# Nanobody substitutions at a thioesterase surface

The nanobody covers a patch of a Pseudomonadota thioesterase domain-containing protein made of a long N-terminal loop, a helix and the loop that follows it. This surface mixes aromatic and aliphatic side chains with charged groups and exposed backbone.

Target sequence: MAIWFTDYSDLDLNQGYVGLDKHLEIEFLELGEDYLRAKMPVNENTKQPMGLLHGGASCVLAESVASFAAFLCIDPKLKTVVGLNLYASHLKSAKSGYVFGKAKPKHIGKSTSVWEVEITNEKDELITLVEFTAMHKDIKK

Starting nanobody: QLQLVESGGGLVQAGGSMRLSCAASRNLLLNEVGWHRQAPGKQRELVAKIMYKDIEYADSVKGRFTISRDNTKNTVYLQMNSLKVEDTAVYYCAALNQHTGKRYWGQGTQVTVSS

Computed backbone of the complex, before any changes:
């Protein structure tokens, strides 16, 4: 059973490719029945000064994939999503290639949703584990 | 980049019908899509918009115009019936991405209704 607001099987996941997602070259890859996946390169724009993937860049990837997943669960005519908090554990470094974020729901409520994001390298090794809470806000007319 | 291209405009007699088309270069599923028009000397105004199954029309066109979409062709239509001289305007297709808030406009197509 899909968790999304409507049938999004034909959705262009990258239509709104602007801002920070564009600058970090974050690309959405796949919308499953209960998950959303994206990737981000490890490059000059996502590295910290010692040449490793910046932990903050991993947090941006996690926020982007989880907040978009949360947005796809709500009625966009009535509500929007803002981030409430993000809790990250950085478990392994990365210095080249791509990292992949996969957001799965821990809880989907009327006013909030909680997402787990696993960020992995190309060998499926866990780089960063994130818990993200989205607030579902009413759109004022 | 989402691009919108209108077609189907032209000259029509009052009481006639015309169908406008808006072809999108990408899927419109997360977009509120609609038609706006601008008559000479007037501000651009909403004519009709559609998102999912929800449709809204301007009062001046209710019952005469029908907006629809074909997601398989990434195309939005405006069927205009019982046309009046006051419907004369440049008609613009617009899409508003509901996630990012970015709005896209087509180039416009002229509709001229003669008496």
């Amino acid at each position: 059973m899909a968790i999304w607001f409507t049938d999004y099987s034909d959705l262009d996941l990258n239509q709104g490719y602007v801002g920070l997602d564009k600058h970090l070259e974050i690309e959405f890859l796949e919308l499953g029945e209960d998950y959303l996946r994206a990737k981000m390169p490890v490059n000059e724009n996502t590295k910290q000064p010692m040449g490793l993937l910046h932990g903050g860049a991993s947090c941006v990837l996690a926020e982007s994939v989880a907040s978009f997943a949360a947005f796809l669960c709500i009625d966009p005519k009535l509500k929007t999503v803002v981030g409430l908090n993000l809790y990250a554990s950085h478990l392994k470094s990365a210095k080249s290639g791509y990292v992949f974020g996969k957001a799965k729901p821990k809880h989907i409520g009327k006013s909030t949703s909680v997402w787990e994001v696993e960020i992995t390298n190309e060998k499926d090794e866990l780089i960063t584990l994130v818990e993200f809470t989205a607030m579902h806000k009413d759109i004022k007319k | 980049q989402l691009q919108l291209v209108e077609s189907g405009g032209g000259l029509v007699q009052a009481g006639g019908s015309m169908r406008l088309s808006c072809a999108a270069s990408r899927n419109l599923l997360l977009n509120e899509v609609g038609w706006h028009r601008q008559a000479p000397g007037k501000q651009r105004e909403l004519v009709a918009k559609i998102m999912y199954k929800d449709i809204e029309y301007a009062d001046s066109v209710k019952g005469r115009f029908t907006i629809s979409r074909d997601n398989t062709k990434n195309t939005v239509y405006l069927q205009m019936n019982s046309l009046k001289v006051e419907d004369t305007a440049v008609y613009y297709c617009a899409a508003l991405n509901q996630h990012t808030g970015k709005r896209y406009w087509g180039q416009g197509t002229q509709v001229t209704v003669s008496s």

All structures and effects on binding here are a prediction model's presumably sensible guesses, and none has been measured. Numbering is sequential along each chain and follows no antibody scheme. Each trial builds on the best design so far and is compared with it.

## Trial 1: R26G+N27H

R26G+N27H is computed to be unfavorable. In the starting CDR1, Arg26 forms a salt bridge with target Asp12, while Asn27 rests against target Asp10 and makes a backbone hydrogen bond to Gln15. The variant cannot be placed reliably. Glycine removes the charge and loosens the loop, a plausible cost, but histidine may contribute too.

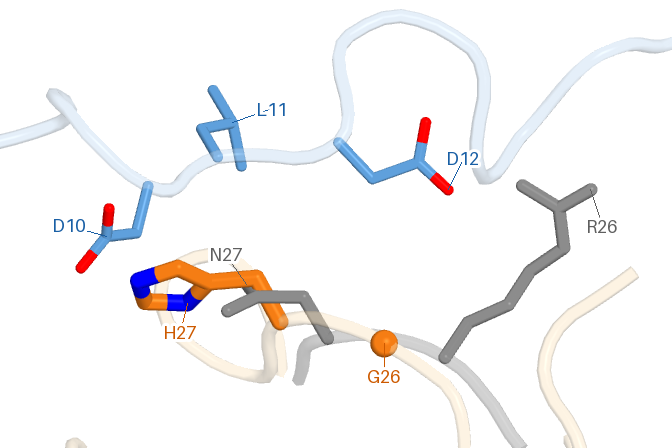
R26G+N27H near target Asp10, Leu11 and Asp12, with old side chains gray, new ones orange and target residues blue. The close-ups each come from a single predicted structure, whose polar contacts are dashed; the discussion ignores those that don't recur across predictions.

## Trial 2: L29Y+H99Y

L29Y+H99Y is expected to hurt. Binder Leu29 lies against target Tyr8 and Leu11, and His99 in CDR3 meets Phe68 and Phe71 on the target helix. Both substitutions add bulk, but without a dependable model of the complex, neither can be singled out.

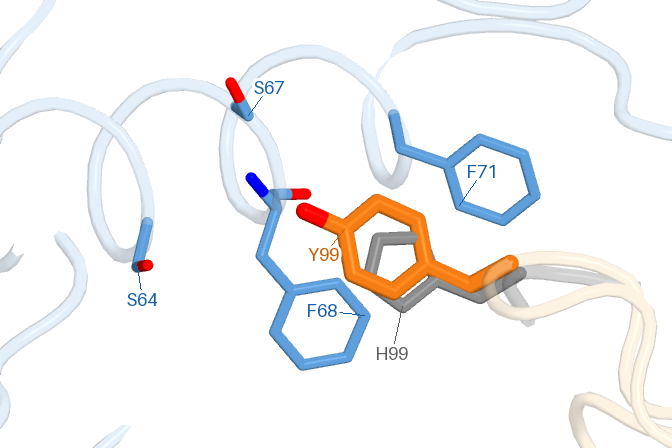
H99Y beside target Ser64, Ser67, Phe68 and Phe71.

## Trial 3: L30W+Y52W

The pair L30W+Y52W is computed to be unfavorable. Binder Leu30 sits among target Tyr8, Leu11, Phe68 and Leu72. In CDR2, Tyr52 touches target Phe5, Thr6 and Pro76 and hydrogen-bonds to Tyr8. No trustworthy pose emerges, perhaps because tryptophan crowds the first site or cannot replace the hydroxyl at the second.

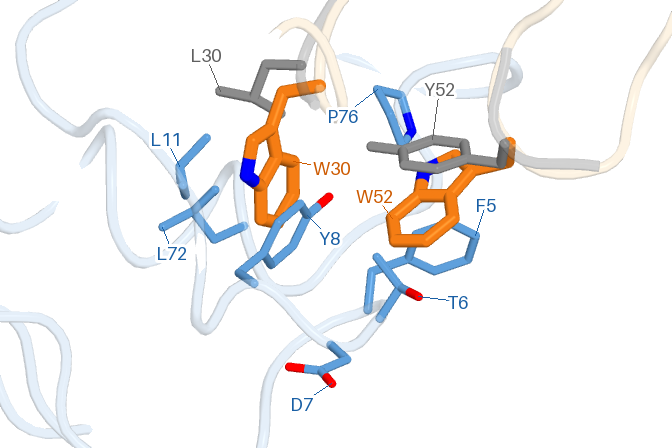
L30W+Y52W laid onto the earlier pose, near target Phe5, Tyr8, Leu11, Leu72 and Pro76.

## Trial 4: H99Y+K102V

H99Y+K102V is expected to help greatly. Binder Tyr99 keeps histidine's contacts with target Phe68 and Phe71, reaches Ser67 and hydrogen-bonds to the Phe68 backbone. Further along CDR3, Val102 settles against target Val18, a nonpolar partner that lysine only grazed. Binder Asn27 and Tyr104 also gain hydrogen bonds to the target backbone.

Both substitutions carry forward. Since H99Y also appears in trial 2, L29Y may be the liability there, although neither trial isolates it.

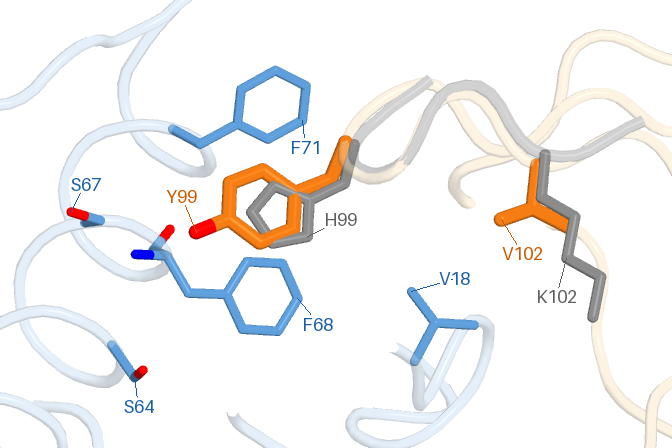
H99Y+K102V with target Val18, Ser67, Phe68 and Phe71.

## Trial 5: N31Y+Q98V

N31Y+Q98V is computed to be roughly neutral and is not kept. Binder Tyr31 only brushes target Gln15, to which asparagine hydrogen-bonded, while Val98 touches target Phe71 and Pro76 as glutamine did. Binder Asn27 loses packing and hydrogen bonds, and Leu30 gains contact with target Gln15. The contacts do not readily explain why these losses cost so little.

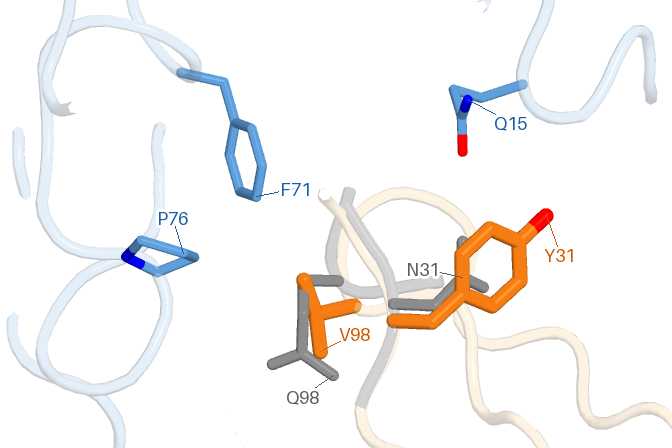
N31Y+Q98V with target Gln15, Phe71 and Pro76.

## Trial 6: R26P+L30N

R26P+L30N is expected to hurt badly, and the variant's position on the target is uncertain. Proline cannot keep the salt bridge to target Asp12 and restricts the CDR1 backbone. Asparagine brings a polar amide to the hydrophobic cluster that binder Leu30 occupied. Either change could account for the drop.

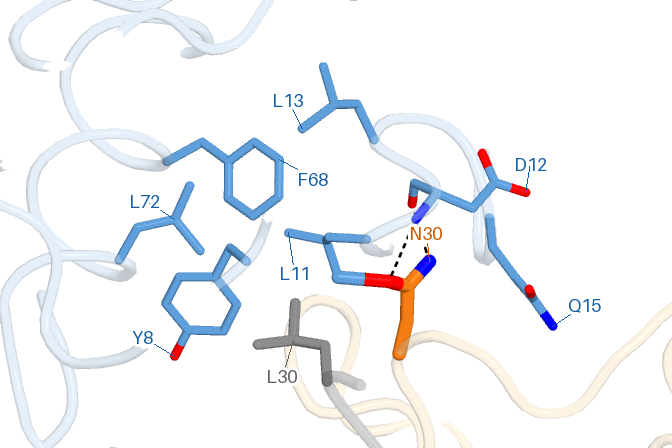
L30N among target Tyr8, Leu11, Phe68 and Leu72.

## Trial 7: N31L+M51V

Together, N31L+M51V are computed to be strongly unfavorable. Leucine cannot reproduce the hydrogen bond from binder Asn31 to target Gln15, and valine is shorter than the methionine that reached target Pro76 and Lys77. There is no reliable pose to inspect. Trial 5 loses the same bond at little cost, so that loss alone seems an insufficient explanation.

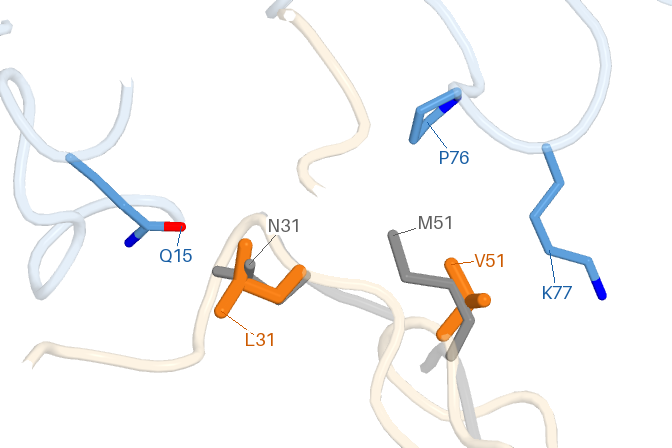
N31L+M51V near target Gln15, Pro76 and Lys77.

## Trial 8: N27D+T100R

N27D+T100R is expected to help, and both substitutions are kept. Binder Arg100 retains threonine's contact with target Gly16 and adds hydrogen bonds to the backbone of Leu13 and Gln15. Arginine's reach and hydrogen-bond donors plausibly suit this loop's exposed carbonyls. Binder Asp27 preserves much of asparagine's role but loses its bond to the target Asp10 backbone. The new contacts point toward arginine, though its effect is not isolated.

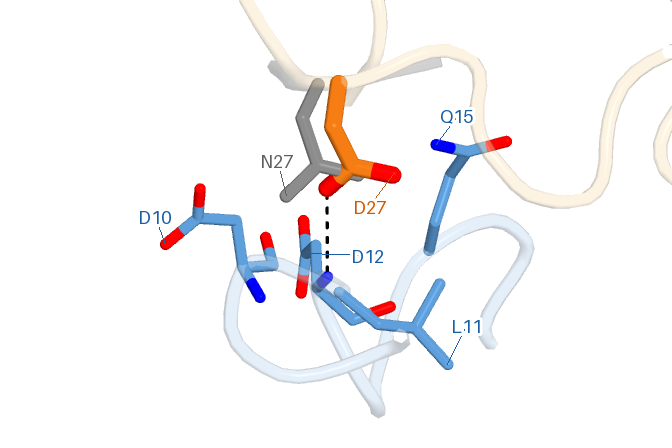
N27D beside target Asp10, Leu11, Asp12 and Gln15.

## Trial 9: D27K+R100Q

D27K+R100Q is computed to be very unfavorable, and the model finds no convincing arrangement. Lysine replaces a short side chain fitted against target Leu11 and the Asp12 backbone, while glutamine may fall short of the backbone groups that arginine reached. Adding positive charge near the target's aspartates evidently does not rescue this pair.

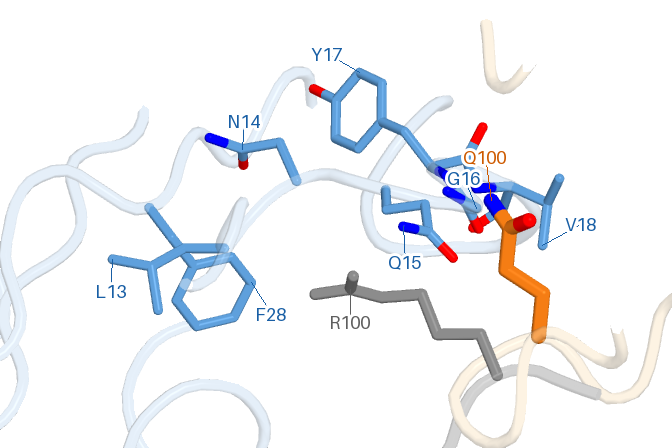
R100Q laid onto the earlier pose, near target Leu13, Gln15 and Gly16.

## Trial 10: L30D+Y52W

L30D+Y52W is expected to hurt severely. The new contacts cannot be trusted, but burying a carboxylate among target Tyr8, Leu11, Phe68 and Leu72 should be costly. Tryptophan again removes the binder hydroxyl that can bond to target Tyr8. The drop exceeds that in trial 3, hinting that charge at binder position 30 is worse than bulk, although the parent designs differ.

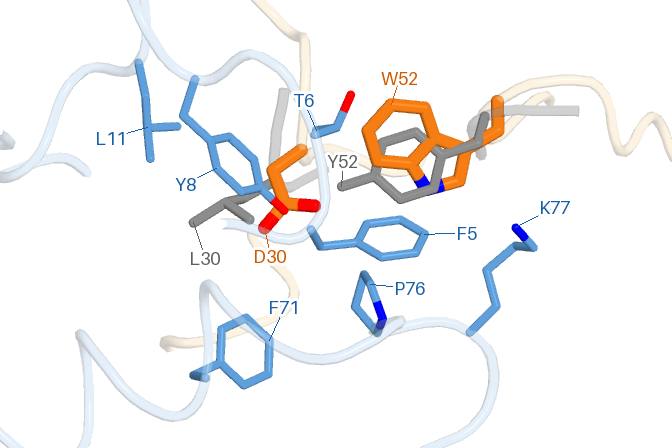
L30D+Y52W with target Phe5, Tyr8, Leu11, Phe71 and Pro76.

## Trial 11: M51Q+Y104N

The combination M51Q+Y104N is computed to be unfavorable. Binder Gln51 still touches target Lys77 and trades packing on Pro76 for a hydrogen bond to its backbone. Binder Asn104 makes no lasting contact, whereas tyrosine engaged target Gln15 and Gly16. The hydrogen bonds from binder Tyr52 and Asn97 also disappear, so the losses probably outweigh the new bond.

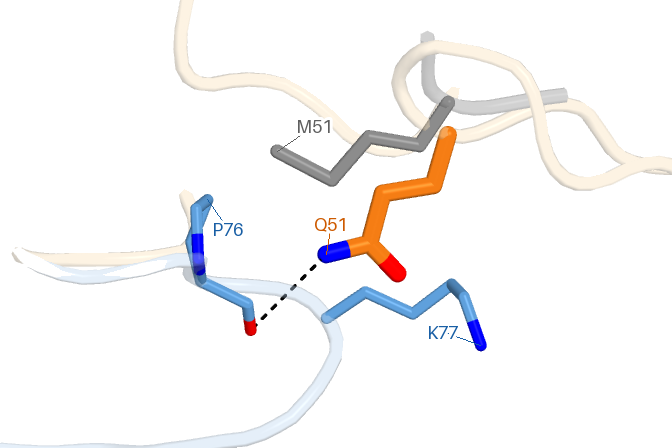
M51Q beside target Pro76 and Lys77.

## Trial 12: D54W+E56D

D54W+E56D is expected to hurt a great deal. Binder Trp54 spreads over target Phe5, Thr6, Pro76 and Lys77, where aspartate touched only Lys77. Binder position 56 has no steady contact before or after. However, the nanobody shifts, and its Arg26 and Asp27 lose their bonds to target Asp12. Extra packing at CDR2 seems to come at the expense of CDR1.

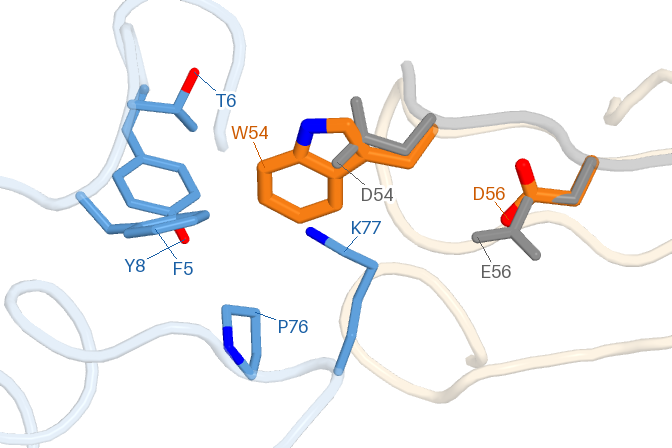
D54W+E56D with the old binder laid onto the new pose, near target Phe5, Thr6, Pro76 and Lys77.

## Trial 13: L30I+V102Y

L30I+V102Y is computed to be unfavorable. Binder Ile30 stays in the hydrophobic cluster, touching target Phe71 in place of Leu72. Binder Tyr102 gives up valine's contacts with target Gly16 and Val18. That looks like the likelier cost, though isoleucine's different branching may matter too.

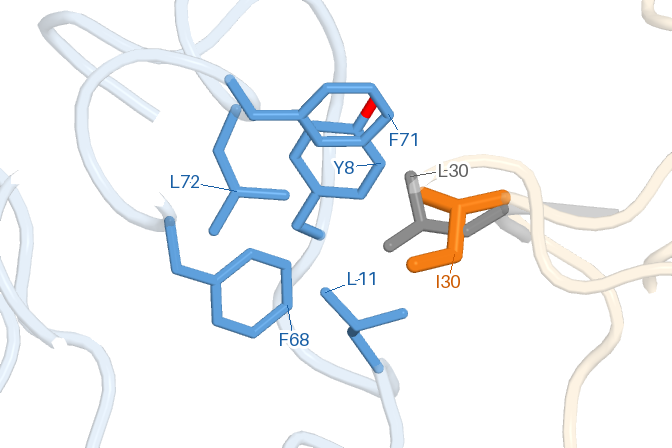
L30I among target Tyr8, Leu11, Phe68, Phe71 and Leu72.

## Trial 14: Q98L+Y104F

Q98L+Y104F is expected to help, and the variant becomes the best design so far. Binder Leu98 rests on target Pro76, which glutamine scarcely reached. Binder Phe104 loses tyrosine's hydrogen bond to target Gly16 but lies against both Gln15 and Gly16. Better nonpolar fit may outweigh that loss, along with the lost bond from binder Asp27 to target Gln15 and the lost contact of binder Met51 with Pro76.

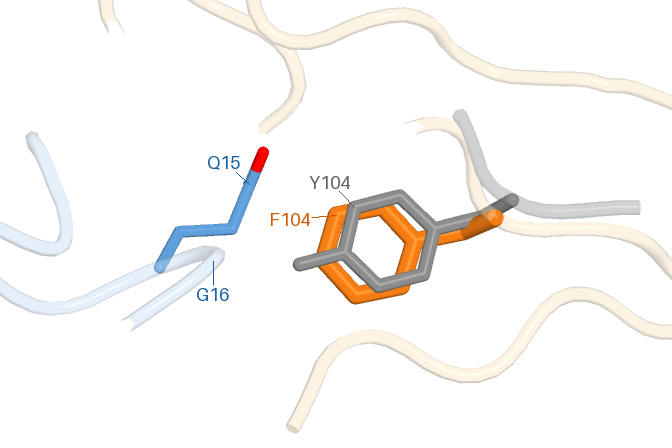
Y104F beside target Gln15 and Gly16.

## Trial 15: Y52L+Y99L

The double substitution Y52L+Y99L is computed to be unfavorable. Binder Leu52 keeps only target Phe5, losing Pro76, Lys77 and the hydrogen bond to Tyr8. Binder Leu99 still meets target Phe68 and Phe71 but loses Ser67 and the backbone bond. Hydrophobicity alone apparently cannot replace tyrosine's ring and hydroxyl at one or both sites.

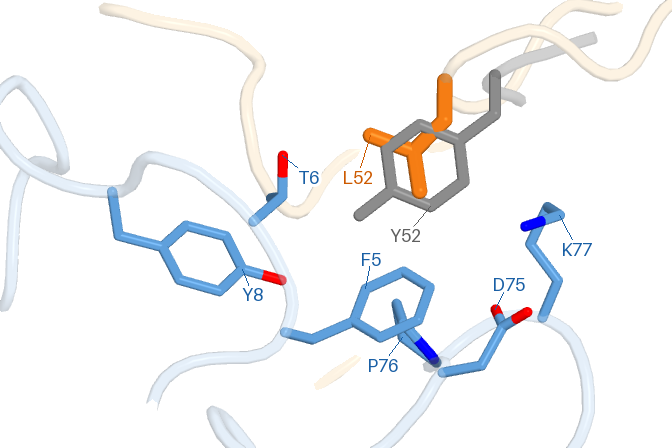
Y52L near target Phe5, Tyr8, Pro76 and Lys77.

## Trial 16: L29W+Y99D

L29W+Y99D is expected to hurt sharply and leaves the binding geometry unresolved. Tryptophan may be too large for leucine's place against target Tyr8, Asp10 and Leu11. Aspartate would offer a charge to target Phe68 and Phe71 in place of an aromatic ring, probably a poor exchange.

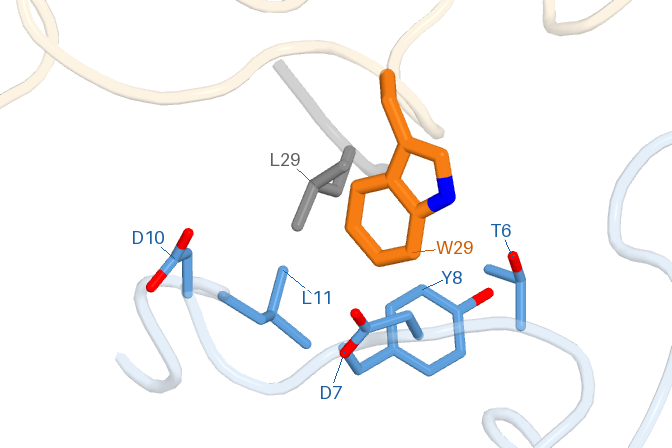
L29W laid onto the earlier pose, near target Tyr8, Asp10 and Leu11.

## Trial 17: L29H+V102Y

L29H+V102Y is computed to be unfavorable. Binder His29 keeps contact with target Tyr8 and Leu11 and adds a hydrogen bond to Asp10. Binder Tyr102 touches target Val18 but loses Gly16, and binder Tyr52 loses its bond to target Tyr8. Both trials containing V102Y fare worse, suggesting that compact valine fits better, though V102Y is never tested alone.

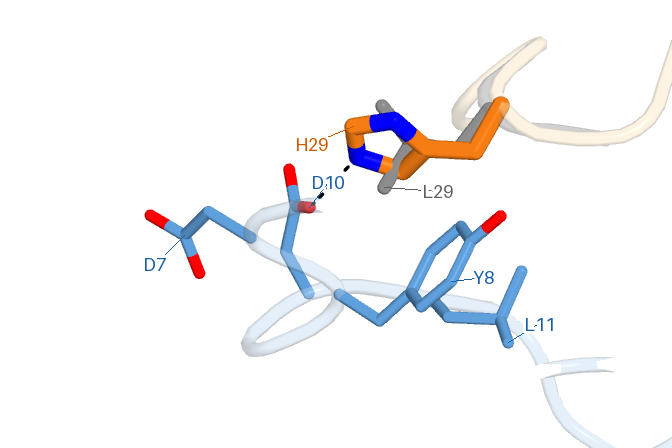
L29H beside target Asp7, Tyr8, Asp10 and Leu11.

## What this target wants from a binder

The best design overall comes from trial 14. It carries N27D+Q98L+H99Y+T100R+K102V+Y104F and is computed to be far more favorable than the start, with a confidently predicted interface.

Final nanobody: QLQLVESGGGLVQAGGSMRLSCAASRDLLLNEVGWHRQAPGKQRELVAKIMYKDIEYADSVKGRFTISRDNTKNTVYLQMNSLKVEDTAVYYCAALNLYRGVRFWGQGTQVTVSS

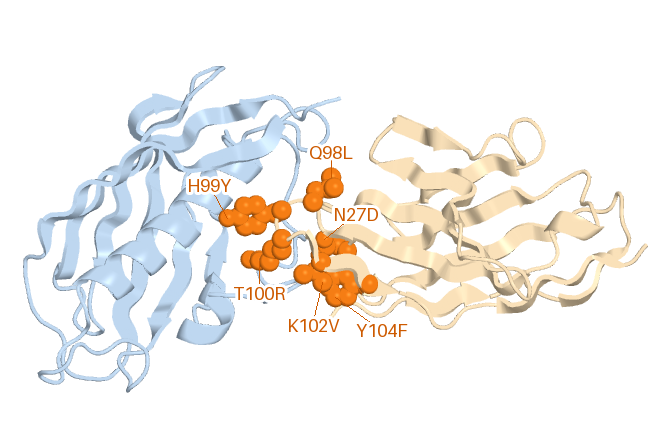
The final complex, with the target pale blue, the binder pale orange and side chains that differ from the start as orange spheres.

Because substitutions come in pairs, preferences at single positions are inferences. Over the target's hydrophobic patch of Tyr8, Leu11, Phe68, Phe71 and Leu72, the predictions favor leucines at binder positions 29 and 30. They also favor tyrosines at 52 and 99, which combine packing with hydrogen bonds to target Tyr8 and the Phe68 backbone, respectively. Binder Leu98 and Met51 extend the nonpolar cover to target Pro76 and Lys77.

Along the target loop from Asp12 to Val18, the predictions favor a mixture. Binder Arg26 supplies a salt bridge, short Asp27 and long Arg100 bond to the backbone, and Val102 and Phe104 provide close packing. Binder Asn31 and Asn97 bond to target Gln15, though the Asn31 bond appears dispensable.

The predictions disfavor pairs that put polar residues at binder position 30, large rings at 29, 30, 54 or 102, or aspartate at 99, as well as those that remove Arg26, Tyr52 or Arg100. Added contacts are expected to help most when the rest of the interface stays in place.